Nanobody design against the Schizosaccharomyces pombe metalloprotease SPCC1442.07c

The target is the ubiquitin and WLM domain-containing metalloprotease SPCC1442.07c of fission yeast, possibly just one domain of it. The site is a surface of strands and adjoining loops, and the binder is a 122-residue nanobody. All structures and binding outcomes here are computed, and nothing has been measured.

Target sequence: GSIYTFNELVVLDYPHKDRALRYLERLRDDTGIKKIMDSHRWTVPLLSEMDPAEHTRHDSKTLGLNHNQGAHIELRLRTDRYDGFRDYKTVKSTLIHQLTHNVHGEHDSSFWELFRQLTKEADAADLL

Starting nanobody: DVQLVESGGGSVQAGGSLRLSCAASGRTFSNVMDAWFRQAPGKEREFVVAIFSSSGNPSYADSVKGRFTISVDNAKDTVYLQMNSLKPEDTAVYYCAAVDLDKGRRKLDKYWGLGTQVTVSS

The two are predicted to dock like this:
């Protein structure tokens, strides 16, 4: 198999953790995600569930984090109730956003150009 | 308390070799990601290599693959980074890190060393 993947998947000790793990597995095994990881030669050692209680603000909520240019990516999988899960398409888009941070730290025009390119690459791969 | 202490840094000419060590103390967790990161002046900290206790398989950044080798001595609770064929662009402060992956965590605990300088002259 390809070395351009997510090496370890970690979920937190909240209800339905088996479903949370399957969620991360679905993302790792997603045809579009696999294609962009392979094309850009990205390896992410750790993909983990973000603590649903953290990074929450009145007017916004952080949906993902990229630490150290892809060494560790966190994704918010759960809703505010903790026993519900966010829409797959939204979380997948968040993951592509975090992968874009492997190249661009700031949300400038280069960031958004690459994000759009990666989204198109993933979408094209899904049609096959 | 978990403490990580790096050693083995120094100055070397391009093409040379260095071996870094990361000695851990106070570690009580068994499921771990051990890793090396580096940071050059004016740049963001970047991933170098990680190894997971669960599989024993390392994952290298492309820029160091084939030149750097990570290894673990569980008896000494020490992680090593063998750096061969060094280039001036490898000049950085190198940090070891450990991520506690044991079940039951509400947040992944991360531990960092203070860093050791590696300087590669042309």
């Amino acid at each position: 198999g390809s070395i351009y993947t997510f090496n370890e998947l970690v979920v937190l000790d909240y209800p339905h953790k088996d479903r949370a793990l399957r969620y991360l597995e679905r993302l790792r095994d997603d045809t579009g995600i696999k294609k962009i990881m392979d094309s850009h030669r990205w390896t992410v050692p750790l993909l983990s569930e973000m603590d649903p209680a953290e990074h929450t603000r009145h007017d916004s909520k952080t949906l993902g984090l990229n630490h150290n240019q892809g060494a560790h990516i966190e994704l918010r999988l759960r809703t505010d109730r903790y026993d519900g899960f966010r829409d797959y398409k939204t979380v997948k888009s968040t993951l592509i956003h975090q992968l874009t941070h492997n190249v661009h730290g700031e949300h400038d025009s280069s960031f958004w150009e690459l994000f759009r390119q990666l989204t198109k690459e993933a979408d094209a791969a899904d049609l096959l | 308390d978990v403490q990580l202490v790096e050693s083995g840094g120094g100055s070397v000419q391009a093409g040379g070799s260095l071996r870094l060590s990361c000695a851990a103390s106070g570690r009580t967790f068994s499921n771990v990601m051990d890793a090396w990161f580096r940071q050059a002046p004016g740049k963001e900290r970047e991933f170098v290599v990680a190894i997971f206790s669960s599989s024993g398989n390392p994952s290298y950044a492309d820029s160091v693959k084939g030149r750097f080798t990570i290894s673990v001595d569980n008896a000494k609770d020490t992680v090593y980074l063998q750096m061969n064929s060094l280039k001036p662009e490898d000049t950085a402060v190198y940090y070891c890190a450990a991520v506690d992956l044991d079940k039951g965590r509400r947040k992944l605990d991360k531990y960092w060393g203070l860093g050791t300088q590696v300087t590669v002259s042309s």

Numbering runs sequentially along each chain, without an antibody scheme. The target's strands present hydrophobic V10, L46 and A71 alongside acidic E8, and its loops contribute N7, V11 to Y14, P45, D51, E54 and N68. Every swap is made in the nanobody, on the best design so far, and only predicted improvements are carried forward.

Round 1 tries F52->L in CDR2, and the binder is likely looser than the starting design. The phenylalanine ring rests against target E8 and P45, whereas the leucine variant cannot be placed reliably. A branched side chain may fit this spot less well than a flat one.

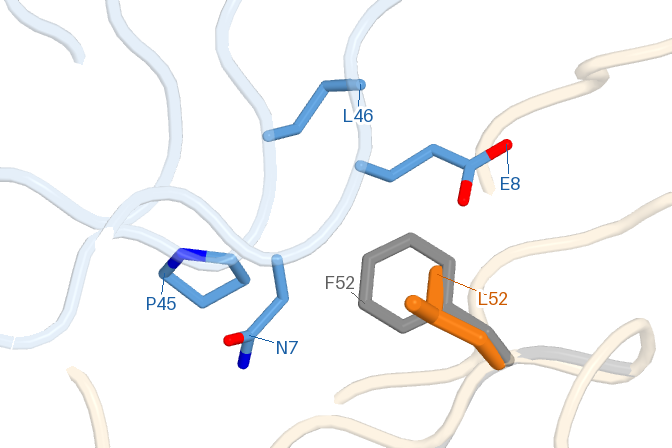
F52->L beside target E8 and P45, with the old side chain gray, the new one orange and target residues blue. These views use one predicted model apiece and draw its polar contacts as dashes; some don't hold up in repeat predictions, and the text doesn't count them.

In round 2, S54->R in CDR2 leaves an equally good predicted binder. Serine hydrogen-bonds to target E8. Arginine could in principle pair with that acid, but the pose is too uncertain to tell, and serine stays.

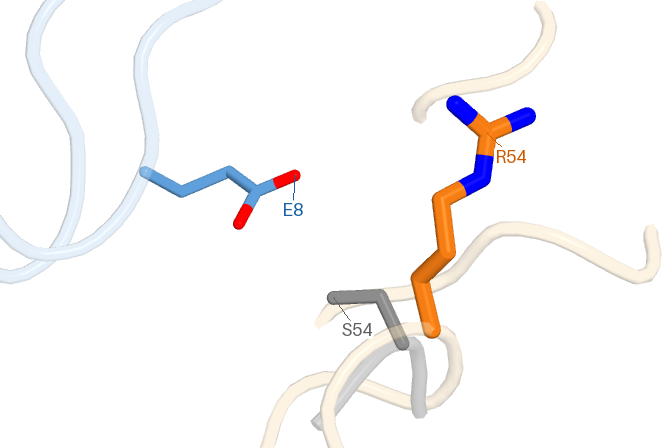
S54->R beside target E8.

In round 3, the verdict on S54->K is unchanged predicted binding. Lysine gives up the hydrogen bond to target E8 and finds no lasting partner, which suggests that this particular bond is dispensable.

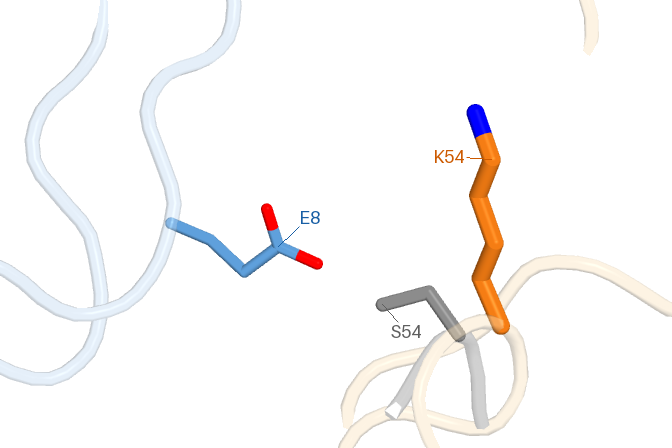
S54->K beside target E8.

Round 4 tries F52->H, and binding is likely looser than at the start. The packing against target E8 and P45 gives way to an uncertain pose. Histidine is flat too, though smaller and more polar, so a ring alone seems insufficient.

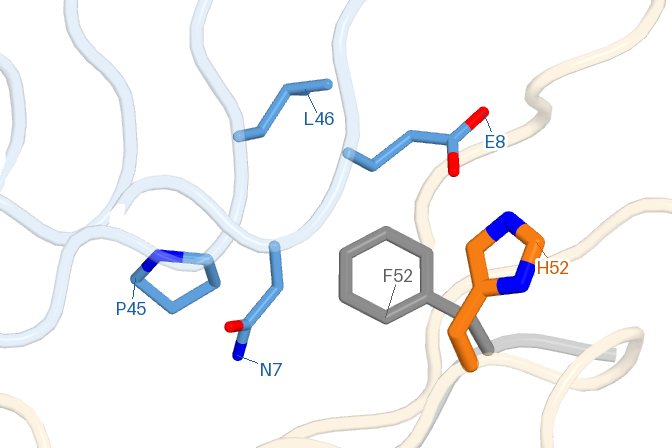
F52->H with target N7, E8, P45 and L46.

In round 5, L108->R in CDR3 leaves a weaker predicted binder. Leucine lies against target V10, and the arginine variant has no dependable pose. A charged group is probably costly to bury on this hydrophobic strand surface.

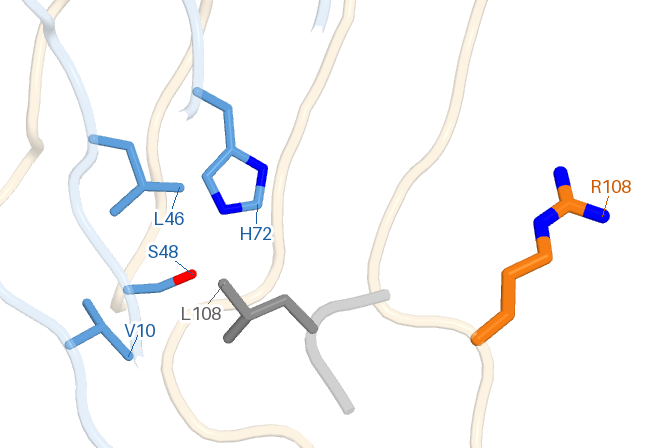
L108->R, laid onto the earlier pose, with target V10, L46, S48 and H72.

In round 6, the verdict on G104->K in CDR3 is improved predicted binding, and the swap is kept. Glycine only grazes target D13, while lysine lies along target V10 and L12 and forms a backbone-to-backbone hydrogen bond with D13. Binder M33 also reaches target L46, and binder R106 trades target Y14 for a salt bridge with D51. Added packing and a less flexible backbone may matter more than the charge.

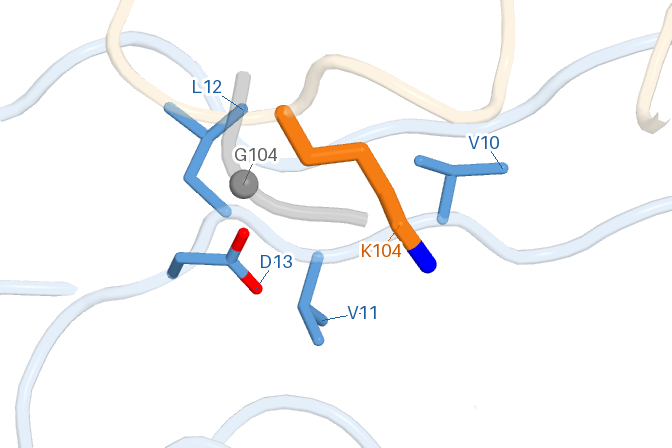
G104->K with target V10, V11, L12 and D13.

Round 7 tries K107->R in CDR3, likely on par with the best design so far. The lysine, salt-bridged to target E54 at the start, has no stable partner at this stage. Arginine keeps the charge and merely brushes target L12, and lysine stays.

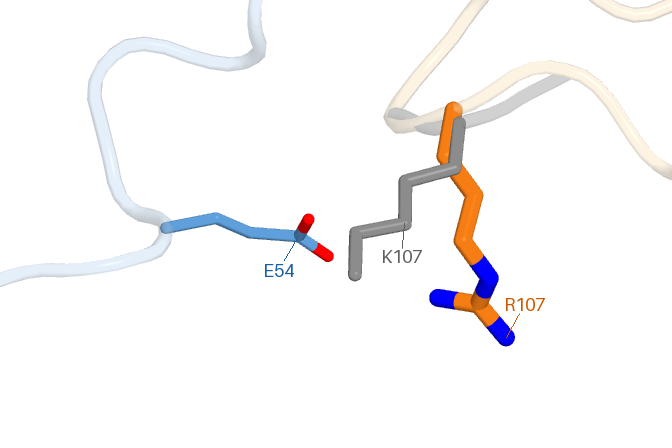
K107->R with target E54.

In round 8, F52->I/K107->Y leaves a far weaker predicted binder. Beforehand, F52 sits on target E8 and P45 while K107 is largely free, and afterward the pose is unreliable. The earlier losses at position 52 cast suspicion on isoleucine, but this round cannot separate the swaps.

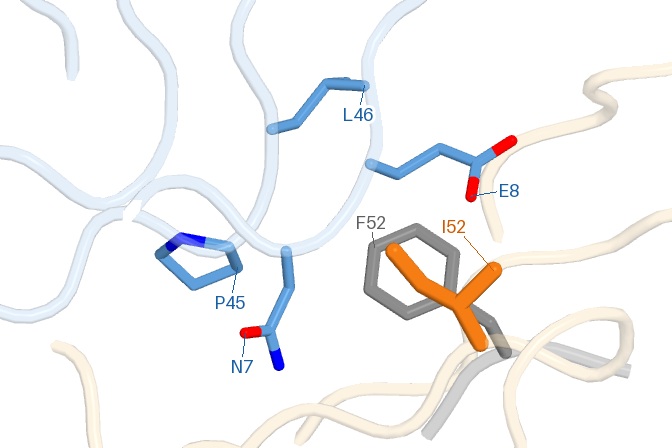
F52->I with target N7, E8, P45 and L46.

In round 9, the verdict on L101->R in CDR3 is improved predicted binding, and it is carried forward. Leucine hardly reaches target V10, whereas the longer arginine donates a hydrogen bond to the backbone of target V11. Binder R105 and R106 now bond to the backbone of target D13, and binder V99 meets target L46. These gains apparently outweigh losing the salt bridge to target D51 and the bond from binder K110 to target H72.

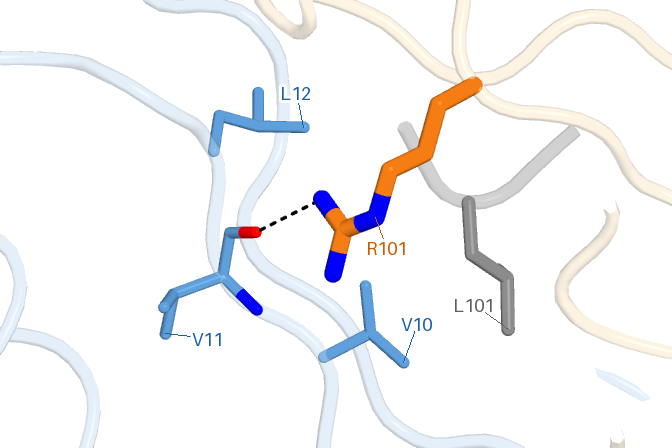
L101->R with target V10, V11 and L12.

Round 10 tries F52->N, and binding is likely level with the best design so far. Phenylalanine covers target N7, E8 and P45. Asparagine still touches E8 and hydrogen-bonds to the P45 backbone, while binder M33 and A50 close in on that proline. This may compensate for the missing ring, but F52 stays.

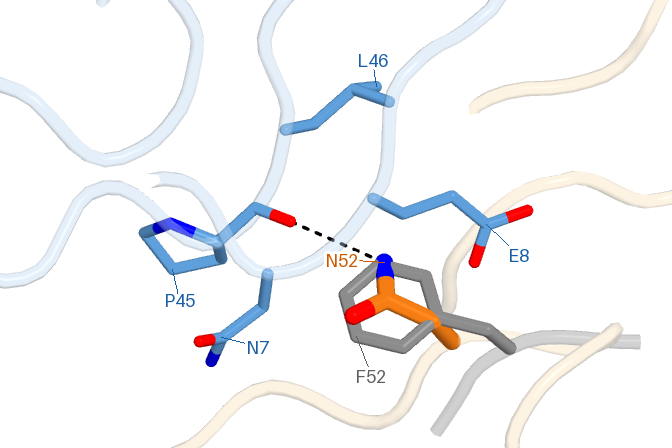
F52->N with target N7, E8, P45 and L46.

In round 11, F52->I/V99->F leaves a much weaker predicted binder. Position 52 exchanges target N7 and P45 for L46, and CDR3 position 99 moves from target L46 to A71. The nanobody shifts, making new packing contacts but losing its hydrogen bonds to target E8 and V11 and the contact of binder F37 with target N68. Branching at 52, bulk at 99 or both could be responsible.

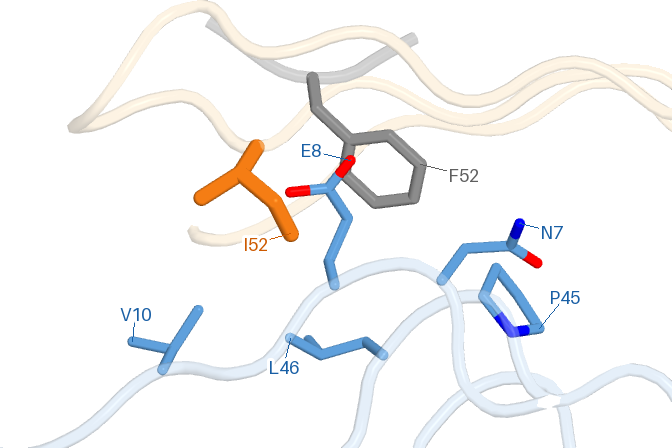
F52->I with target N7, E8, V10, P45 and L46.

In round 12, the verdict on R105->G in CDR3 is improved predicted binding, and glycine is kept. The bond to target D13 survives because it runs between backbones. Binder R106, K107 and S59 gain packing against target D13, E54 and N7 respectively, though K107 leaves target D51. Glycine may let the loop settle more comfortably.

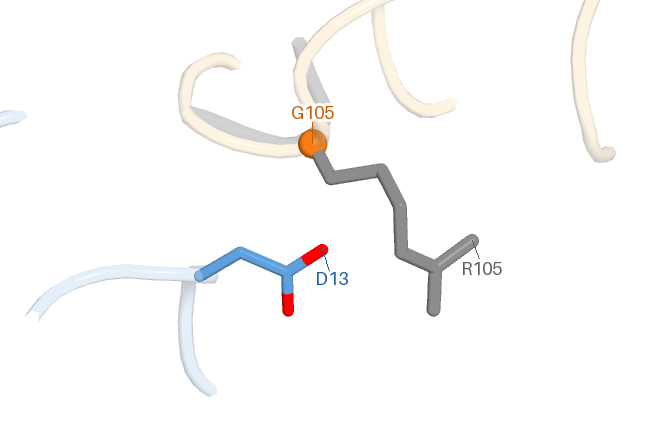
R105->G with target D13.

Round 13 tries K107->Y, likely on par with the best design so far. Lysine's salt bridge to target E54 is replaced by ring contacts with target D51, H55 and R57 and a hydrogen bond to the H55 backbone. Binder D109 also pairs with target R57. The exchange seems to be an even one, and lysine stays.

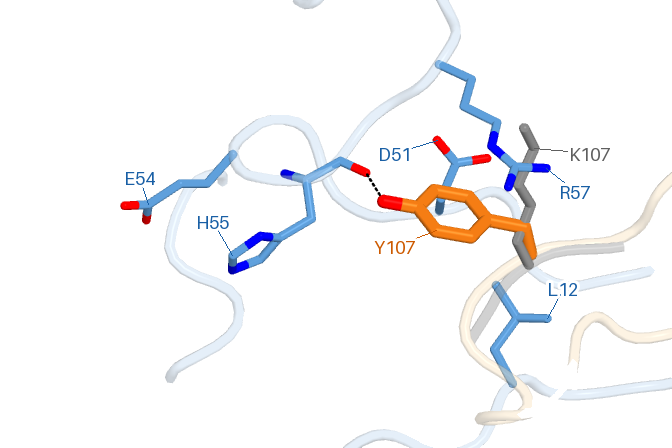
K107->Y with target D51, E54, H55 and R57.

In round 14, N57->K in CDR2 leaves an equally good predicted binder and is not kept. Neither side chain holds a contact with the target, so the added charge presumably has little to act on.

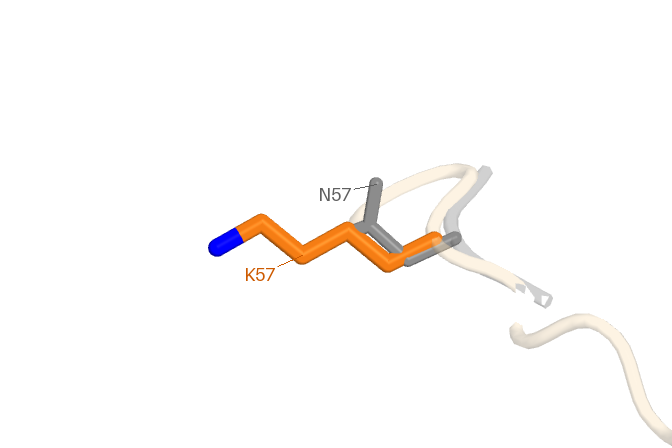
N57->K, with no target residue near enough to draw.

In round 15, the verdict on S54->H/L108->I is greatly reduced predicted binding. Histidine only skims target E8, where serine makes a hydrogen bond. Isoleucine keeps target L12 but loses V10, and binder S59 loses its packing against target N7. Since position 54 tolerates other swaps, the lost V10 contact is a plausible cause, though neither change is tested alone.

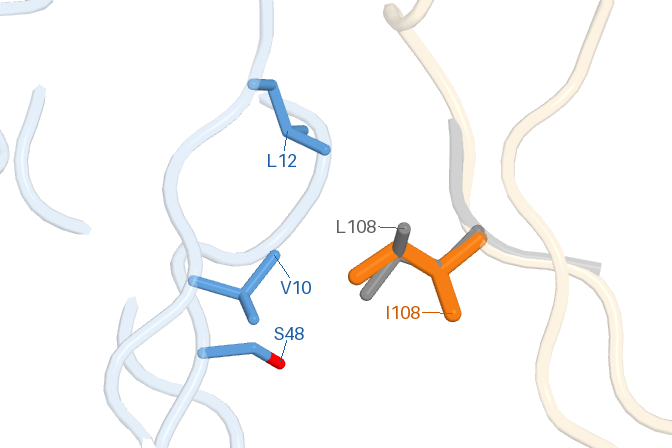
L108->I with target V10, L12 and S48.

Round 16 tries P58->T/K104->S, and the binder is likely tighter than the best design so far, so both are kept. Position 58 in CDR2 has no lasting target contact before or after, and both residues at 104 only graze target D13. Nearby, binder S55 takes over the bond to target E8 from S54, binder F52 trades target N7 for L46, and binder S59 gains target P45. The swapped residues' own contacts do not explain the gain, which may come from CDR2 resettling.

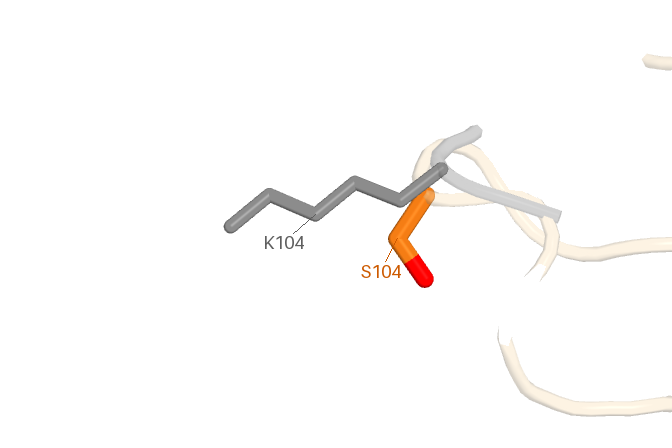
K104->S, with no target residue near enough to draw.

This last design is the best overall, with a confidently modelled interface and far better predicted binding than the start. It carries P58->T/L101->R/G104->S/R105->G.

Final nanobody: DVQLVESGGGSVQAGGSLRLSCAASGRTFSNVMDAWFRQAPGKEREFVVAIFSSSGNTSYADSVKGRFTISVDNAKDTVYLQMNSLKPEDTAVYYCAAVDRDKSGRKLDKYWGLGTQVTVSS

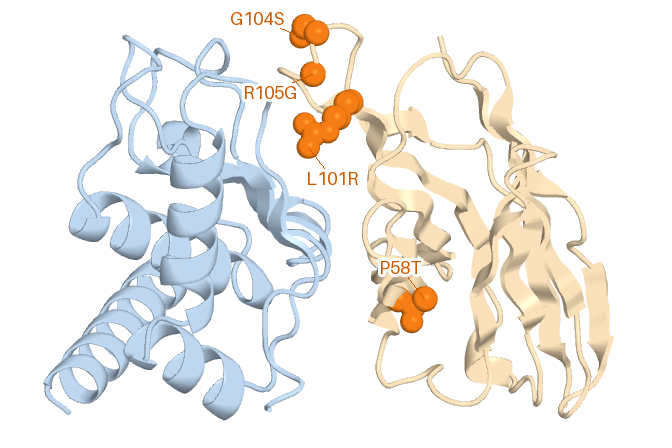
The final complex, with the target pale blue, the binder pale orange and side chains that differ from the start as orange spheres.

The predictions favor a binder whose CDR3 hydrogen-bonds to the target backbone at V11 and D13, using arginine at 101, glycine at 105 and the neighboring R106. They also favor hydrophobic cover for the strands, with binder L108 on target V10 and L12, and binder M33 and V99 on target L46. Framework F37, F47 and W112 extend that cover across target P45, N68 and A71. In CDR2, position 52 suits phenylalanine, or an asparagine that bonds to the target backbone, while the small polar S55, N57 and S59 serve target E8 and N7.

The models argue against leucine or histidine at binder position 52 and arginine at 108. Isoleucine at either position and phenylalanine at 99 are also suspect, though seen only in paired swaps. Position 107 accepts lysine, arginine or tyrosine, and positive charge at 54 or 57 brings no predicted gain.